User: The target is a bacterial RNA methyltransferase.

Target sequence: MAYNLKLAERIRAVVKGWPIIEKKMFGGVGYMLHGNMACGILGDDLIVRVHLEDYEKLLKRTHVKIFTMKNGPRPMKGWLMVEPEGYKTGKQLSSWVKMGMDFASALPPK

Starting minibinder sequence: SKLMRPTAKDMKYYLGLAESEKFARRYAFFYYAKIDTLFPGIPLKITLTLKPFIDENGKRMLRINVVIRIDGEVYIINDIAQLEN

In silico complex, binder last:
């Protein structure tokens, strides 16, 4: 199974009524706002795009880590991986998803 | 704009050969994300090919080929990753 389907269901509830498109992709799923990824799922981890000015601060939160490849190349600044404990509650998940949507809404549409 | 991406069936085939579905999934997602962020406002067609192999030292490896199509231009990225536990 490429990604946590229960997490996907929870995200769908948060974004209901928004112009978010769920895009299945190799390795996971992305939640796209006008063609730009706001957040996604890879395995059990939540992937979130955040404004660069908030990136370093948000990385300091527990259960938050850089998005990088193993043996890897440089981390993708502005992209966070949030482990299950970091999105456990509905409030936590909604906060992350909204941050991703705020970021994606600032990008030119694709 | 989903054209030319590997299907789930294609990926299952390659990963069955490599026994590294989780590792390959992370690489594919990473490359999609990385490339997509380089071209804001520009639709992309991204094709991923993952081929397992054993190198001269007996290590399990994954060859990663990424083809990006933008307005008729083609960009190719080749990468190799060691498959690990």
């Amino acid at each position: 199974m490429a990604y946590n389907l229960k997490l996907a269901e929870r995200i769908r509830a948060v974004v209901k009524g928004w112009p978010i498109i769920e895009k299945k992709m190799f390795g996971g799923v992305g939640y796209m706002l006008h063609g730009n990824m706001a957040c996604g799922i890879l395995g059990d981890d939540l992937i979130v795009r955040v404004h660069l000015e908030d990136y370093e601060k948000l990385l300091k939160r527990t259960h938050v880590k850089i998005f990088t490849m193993k043996n890897g190349p440089r981390p993708m600044k502005g992209w966070l991986m949030v482990e299950p404990e970091g999105y456990k509650t509905g409030k936590q998940l909604s906060s992350w998803v909204k941050m991703g949507m705020d970021f994606a809404s600032a990008l030119p549409p694709k | 704009s989903k054209l030319m991406r590997p299907t789930a069936k294609d990926m299952k085939y390659y990963l069955g050969l490599a026994e590294s579905e989780k590792f390959a999934r992370r690489y594919a997602f990473f490359y999609y994300a990385k490339i997509d962020t380089l071209f804001p406002g520009i639709p992309l067609k991204i094709t991923l090919t993952l081929k397992p192999f054993i190198d001269e030292n007996g290590k399990r490896m994954l060859r990663i080929n990424v083809v990006i199509r933008i307005d008729g231009e083609v960009y190719i990225i080749n990468d190799i990753a060691q498959l690990e536990n």

Advisor: All structures and binding outcomes discussed here are computational predictions, not measurements.

User: The first trial changes the binder's Ala24 to Thr, Tyr27 to Phe and Ala33 to Val. What happens?

Advisor: Computed binding goes down. All three sit in the binder's second helix, where Ala24 grazes target Phe26, Tyr27 rests on target Met69, and Ala33 fits against target Met76 and Trp79. The variant has no reliable placement on the target, and no single replacement can be blamed. The starting design remains the parent sequence, the best so far.

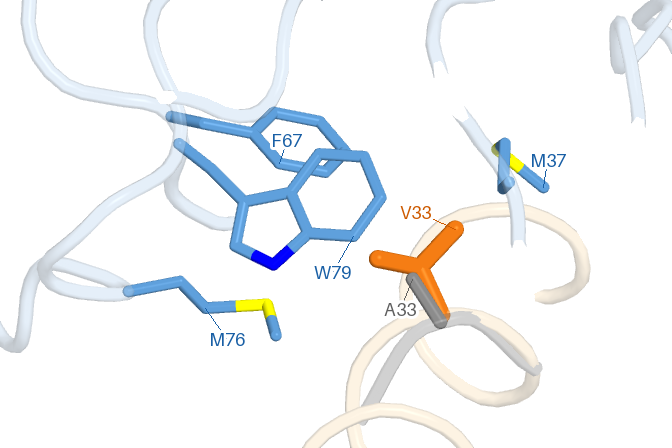
Ala33 to Val, with the old side chain gray, the new one orange, and target Met37, Phe67, Met76 and Trp79 blue. Here and below, any dashes link polar atoms that lie close in one sampled model; only those that persist from model to model count as bonds in the text.

User: What about binder Arg5 to Ala?

Advisor: Predicted binding is essentially unchanged, so the parent sequence stays. Arg5, in the first helix, touches target Met25 and hydrogen-bonds to the backbone of target Lys24. Alanine keeps no steady contact, suggesting that those interactions contribute little.

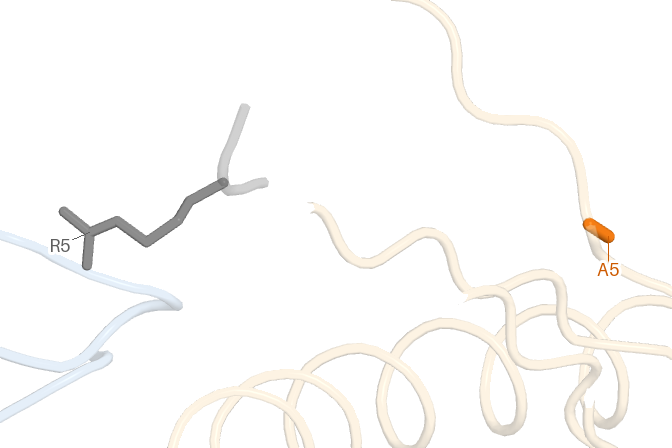
Arg5 to Ala, with the old binder laid onto the new pose and no target residue near enough to draw.

User: And Arg5 to Glu, Glu21 to Phe and Ile42 to Thr in the binder?

Advisor: The predicted effect is negative, and the set is dropped. In the parent sequence, Glu21 has no lasting target contact and loop residue Ile42 only brushes target Lys110. The variant's position is uncertain. Since alanine is tolerated at position 5, losing the arginine's contacts is unlikely to be the whole explanation.

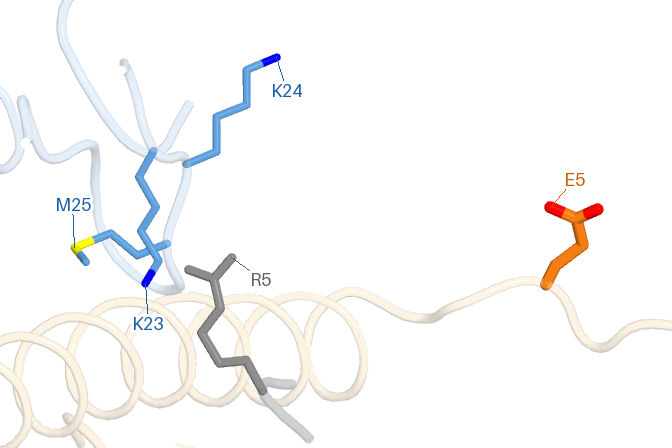
Arg5 to Glu, laid onto the earlier pose beside target Lys23, Lys24 and Met25.

User: How does binder Thr37 to Leu fare?

Advisor: Predicted binding is reduced, so threonine stays. From the second helix it lightly touches target Arg49, Met76 and Trp79, while the leucine variant finds no dependable pose. This partly polar spot may prefer a small side chain with a hydroxyl.

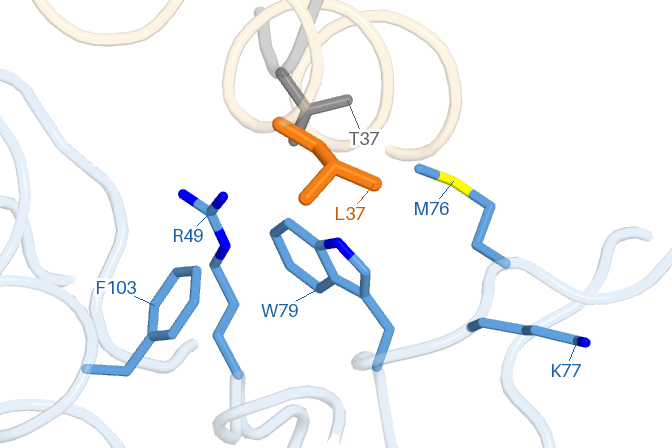
Thr37 to Leu among target Arg49, Met76, Lys77, Trp79 and Phe103.

User: What comes of binder Glu21 to Lys with Arg25 to Met?

Advisor: Computed binding holds about level, and neither is kept. Position 21 still makes no steady contact. Position 25 trades target Ala2 and Gly27 for Phe26, and binder Tyr31 picks up target Pro73. The charges at these two helix positions seem unimportant, though opposing effects could cancel.

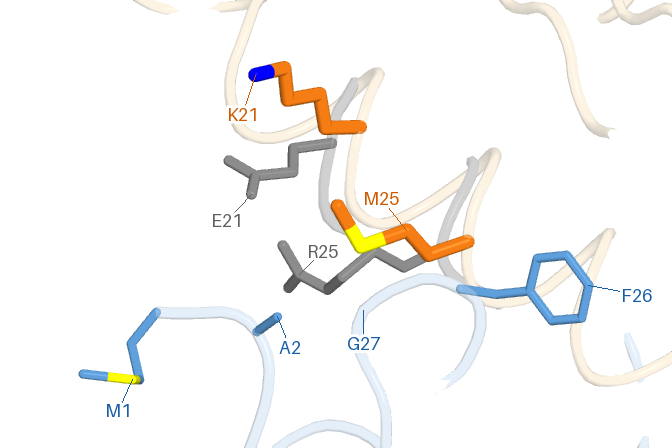
Arg25 to Met and Glu21 to Lys, with target Met1, Ala2, Phe26 and Gly27.

User: Suppose the binder takes Glu21 to Arg, Ala33 to Pro and Glu84 to Gln?

Advisor: Computed binding goes down sharply, and the parent sequence stands. No trustworthy pose emerges. Proline may disrupt the helix where Ala33 meets target Met76 and Trp79, and glutamine cannot reproduce Glu84's salt bridge to target Lys70, but the trial does not separate these effects.

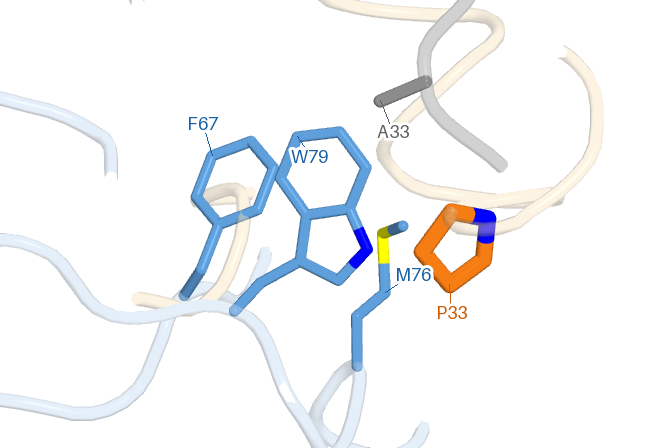
Ala33 to Pro, laid onto the earlier pose near target Phe67, Met76 and Trp79.

User: What about binder Tyr27 to Phe, Phe30 to Arg and Leu50 to Pro?

Advisor: The predicted effect is strongly negative, so all are discarded. The variant cannot be placed reliably. Phe30 normally nestles among target Phe67, Thr68, Met69, Pro73 and Met76, a largely nonpolar patch that probably suits a charge poorly. Proline could also distort the strand from which Leu50 reaches target Phe26.

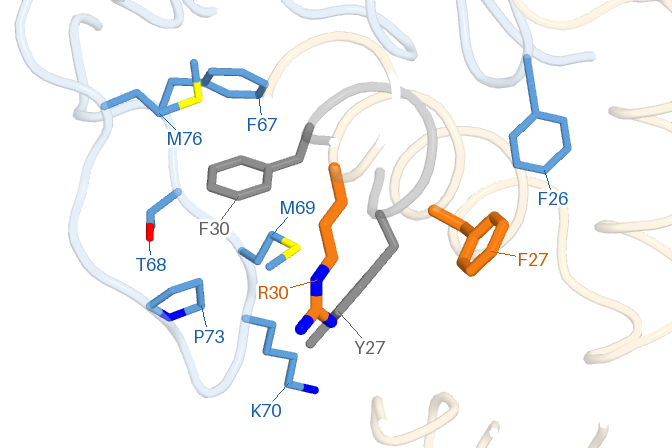
Phe30 to Arg and Tyr27 to Phe, laid onto the earlier pose near target Phe67, Met69, Pro73 and Met76.

User: And binder Phe29 to Ile alone?

Advisor: Predicted binding is reduced, and isoleucine is not kept. Phe29 projects from the second helix into a hydrophobic pocket of target Met25, Gly28, Met37, Leu42, Ile47 and Phe67. The new contacts are uncertain, but a shorter, branched side chain plausibly fills that pocket less well.

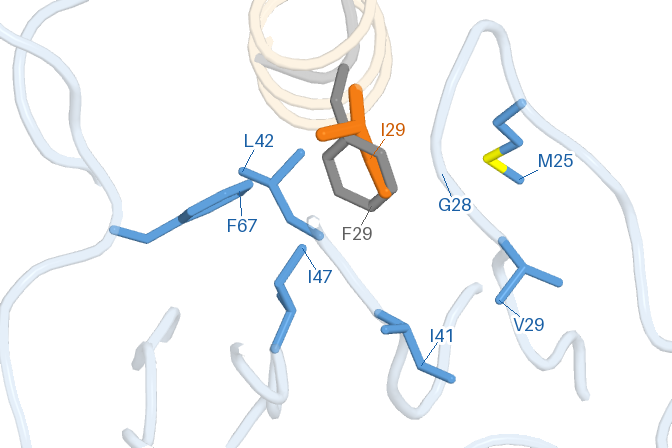
Phe29 to Ile, with target Met25, Gly28, Leu42, Ile47 and Phe67.

User: What does binder Pro40 to Asp do?

Advisor: Computed binding falls steeply, so proline stays. This loop residue only skims target Pro108 and Lys110, and the variant has no settled pose. Such light contacts do not explain the loss, though proline's rigidity may help shape the loop.

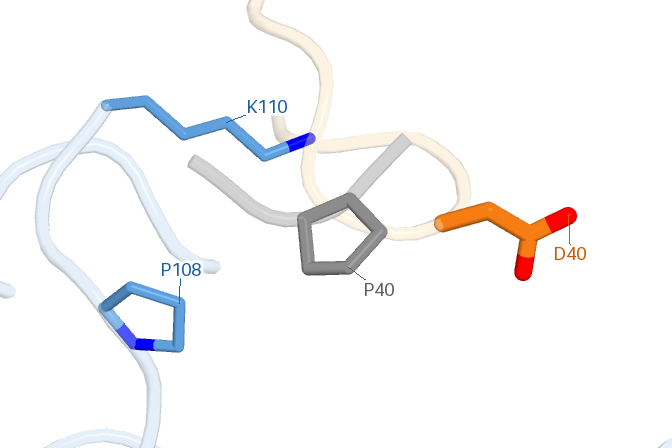
Pro40 to Asp, laid onto the earlier pose by target Pro108 and Lys110.

User: How about binder Met11 to Phe?

Advisor: Computed binding goes up, and this becomes the parent sequence. Met11, in the first helix, grazes target Phe26, whereas phenylalanine has no steady target contact. Binder Tyr14 gains contact with target Gly72, so the benefit may be indirect, perhaps through how that helix sits.

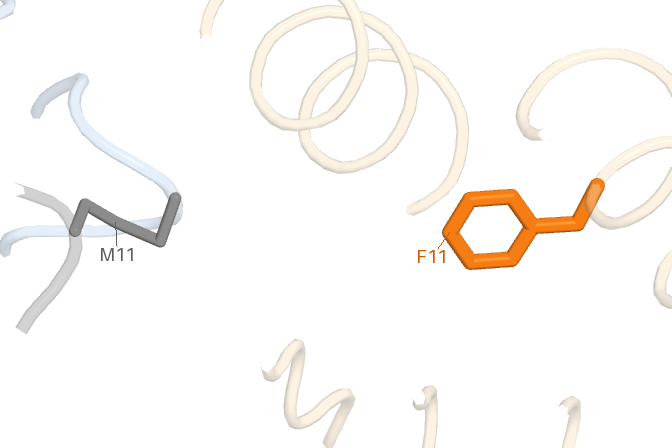
Met11 to Phe, with the old binder laid onto the new pose and no target residue near enough to draw.

User: What follows from binder Pro6 to Arg with Phe29 to Trp?

Advisor: Predicted binding is greatly improved, and both enter the parent sequence. Trp29 keeps phenylalanine's contacts with target Met25, Phe26, Met37, Leu42 and Phe67, adds Val29 and Ile47, and hydrogen-bonds to the Met25 backbone. Binder Tyr31 gains target Pro73, while binder Phe30 loses target Thr68. Position 6 has no steady contact either way. The larger ring with its NH donor is the likelier cause, although it is not tested alone.

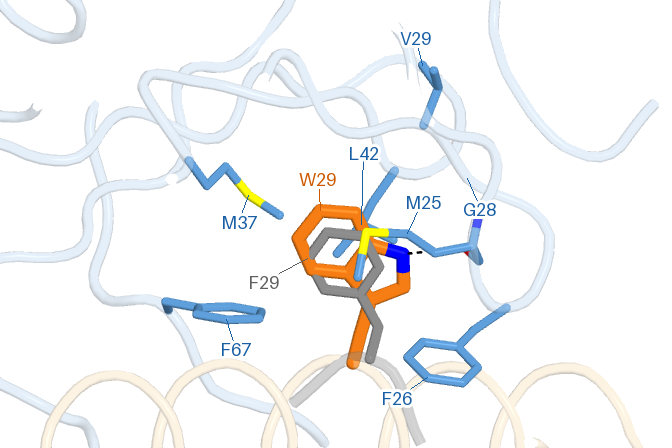
Phe29 to Trp, surrounded by target Met25, Phe26, Val29, Met37, Leu42 and Phe67.

User: And binder Asn65 to Asp?

Advisor: Predicted binding is much reduced, so asparagine stays. Neither residue engages the target from this second-strand site, so direct contacts offer no explanation. Elsewhere, binder Tyr14 shifts from target Gly72 and Pro73 to Met69, and binder Phe30 loses target Pro73. The new charge may unsettle the binder's own structure.

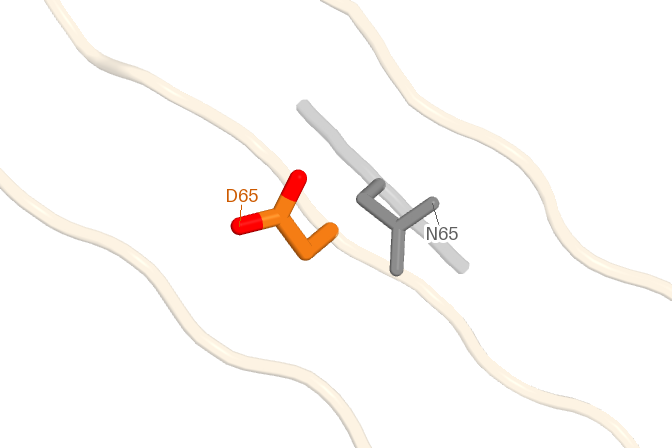
Asn65 to Asp, with no target residue close enough to show.

User: What about binder Arg26 to Met, Phe30 to Tyr and Pro43 to Val?

Advisor: The predicted effect is large and negative, and none is carried forward. Met26 adds target Phe67 and Met81 to arginine's contact with Leu42. Tyr30 loses target Pro75 but hydrogen-bonds to the backbone of target Arg74, and Val43 leans more firmly on target Lys110. However, binder Tyr14 and Tyr31 both lose target Pro73, and Tyr14 also loses target Gly72. The local gains may come at the expense of the fit along that loop.

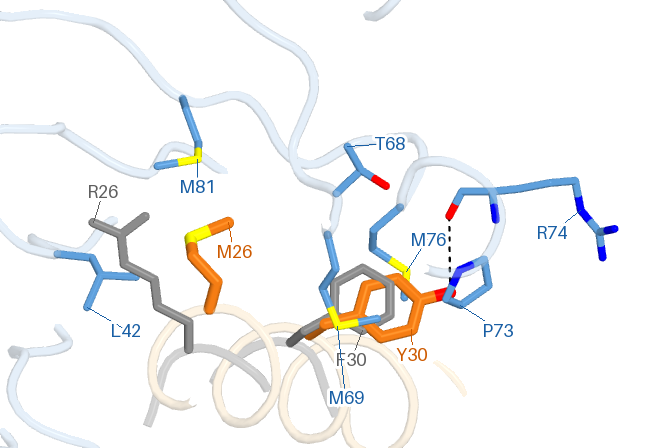
Phe30 to Tyr and Arg26 to Met, with target Leu42, Met69, Pro73, Arg74, Met76 and Met81.

User: How do binder Tyr14 to Ala and Tyr32 to Glu fare?

Advisor: Computed binding drops a long way, leaving the parent sequence in place. Tyr14 lies against target Gly72 and Pro73, and Tyr32 covers target Met25, Phe26 and Met37. The variant lacks a credible pose. Removing both rings and putting a charge by a nonpolar patch could each contribute.

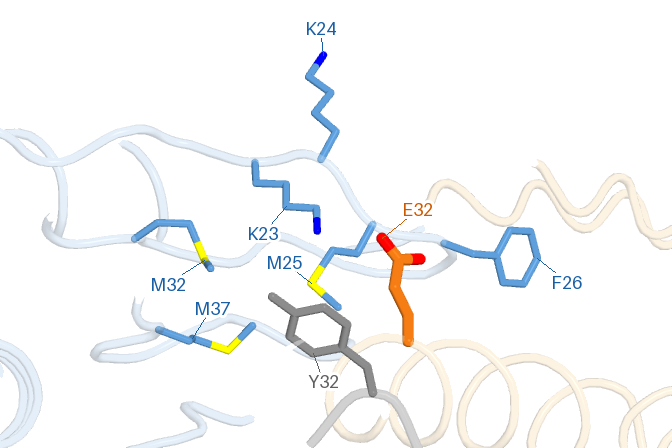
Tyr32 to Glu near target Lys24, Met25, Phe26 and Met37.

User: What happens with binder Ala33 to Val and Asp36 to Glu?

Advisor: Predicted binding is reduced, and the pair is dropped. Val33 adds target Phe67 to alanine's contacts with Met76 and Trp79, but binder Trp29 loses that same Phe67, which hints at crowding. Asp36 forms salt bridges with target Arg49 and Lys110, whereas the longer glutamate keeps only Lys110. Either replacement could be responsible.

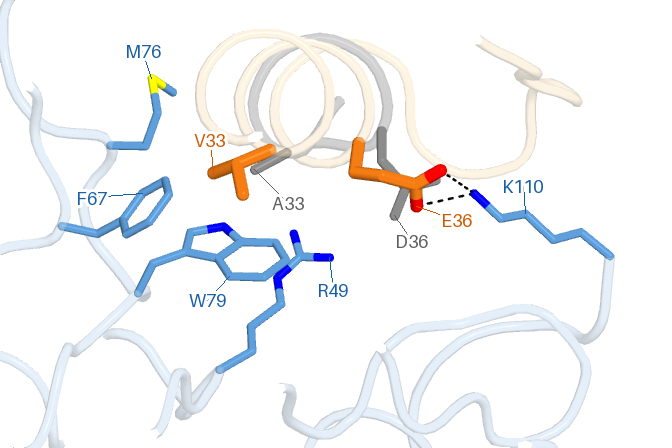
Ala33 to Val and Asp36 to Glu, with target Arg49, Phe67, Met76, Trp79 and Lys110.

User: And binder Phe23 to Glu, Tyr27 to Ile and Thr49 to Lys?

Advisor: The predicted effect is positive, and all three join the parent sequence. Glu23 just reaches target Lys70, where Phe23 has no steady contact, perhaps adding a weak charge attraction. Ile27 preserves the contact with target Met69, and position 49 stays off the interface. Binder Tyr14, Arg26 and Phe30 gain target Met69, Phe67 and Thr68, respectively, while binder Tyr31 loses target Pro73. The credit cannot be divided.

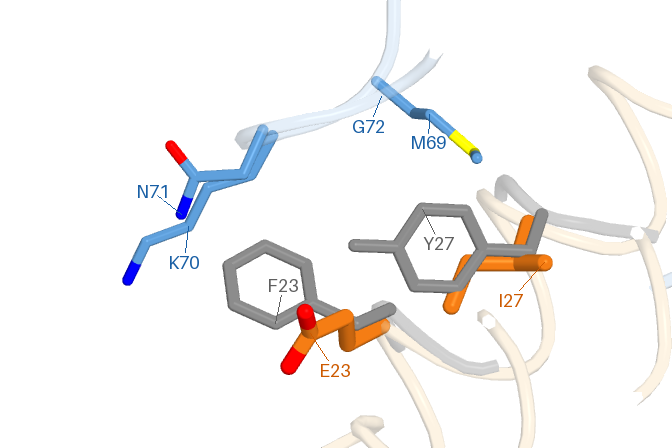
Tyr27 to Ile and Phe23 to Glu, beside target Met69, Lys70, Asn71 and Gly72.

User: What does binder Ile42 to Val do?

Advisor: Predicted binding is about the same, so isoleucine stays. A glancing contact with target Lys110 becomes a backbone hydrogen bond, but binder Pro43 loses its contact with that lysine. The two changes may offset each other.

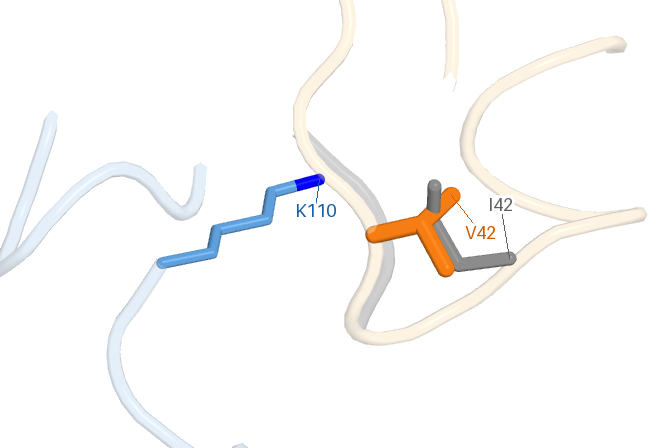
Ile42 to Val next to target Lys110.

User: How about binder Phe30 to Ser, Tyr32 to Phe and Thr37 to Ile?

Advisor: Computed binding goes down heavily, and none is kept. Phe30 sits against target Thr68, Met69, Pro73, Pro75 and Met76, a surface that serine hardly reaches. Ile37 loses threonine's contact with target Met76 and its hydrogen bond to target Trp79. Binder Tyr14 and Tyr31 also lose target Met69. Phe32 retains tyrosine's contacts, so the other two replacements are likelier causes.

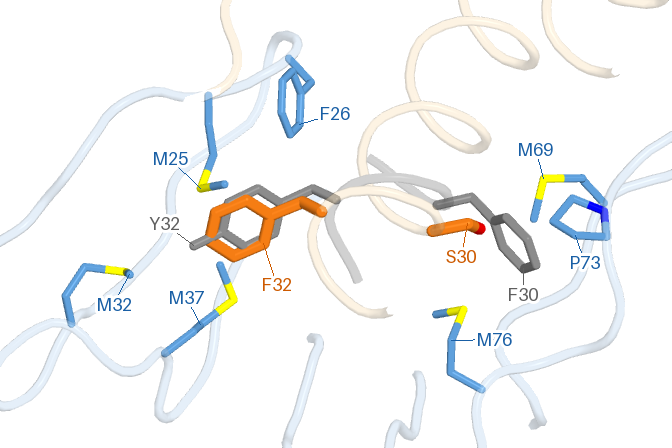
Phe30 to Ser and Tyr32 to Phe, with target Met25, Phe26, Met37, Met69, Pro73 and Met76.

User: Which design is best overall?

Advisor: The one carrying Pro6 to Arg, Met11 to Phe, Phe23 to Glu, Tyr27 to Ile, Phe29 to Trp and Thr49 to Lys. Its predicted binding is greatly improved over the start, and its interface is modelled with confidence.

Final binder sequence: SKLMRRTAKDFKYYLGLAESEKEARRIAWFYYAKIDTLFPGIPLKITLKLKPFIDENGKRMLRINVVIRIDGEVYIINDIAQLEN

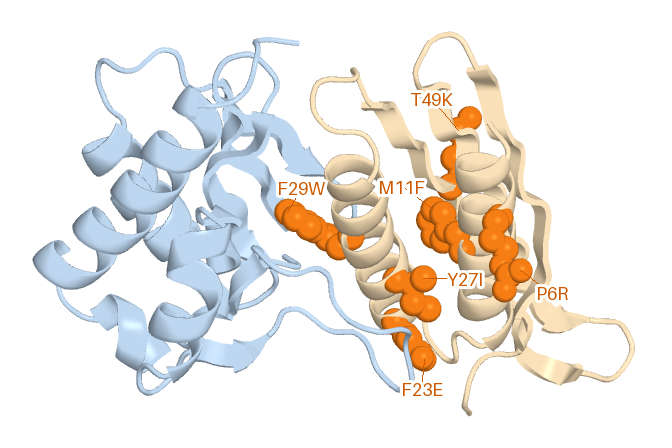
The whole final complex, with the target pale blue, the binder pale orange and side chains that differ from the start as orange spheres.

User: What does this target want from a binder?

Advisor: The predictions favor a helix with a mostly hydrophobic face. Binder position 29 suits a large aromatic, with tryptophan filling the pocket around target Met37, Leu42 and Phe67 and bonding to the backbone of target Met25. Beside it, they favor phenylalanine at 30 against the target's Met69 to Met76 loop, an aromatic at 32 over target Met25 and Phe26, and a hydrophobic residue at 27 on target Met69. Binder Tyr14 adds contact with that loop.

Farther along the helix, the preference is for a small alanine at 33, aspartate at 36 for target Arg49 and Lys110, and threonine at 37 for target Trp79. Apart from the single replacements at 29 and 37, the evidence for these positions comes from combined changes and is less certain.

The predictions argue against shrinking or charging the aromatic anchors, enlarging position 33, and putting proline within the interface helix or strand. They also disfavor aspartate in place of binder Pro40 or Asn65, even though those residues have little or no contact with the target.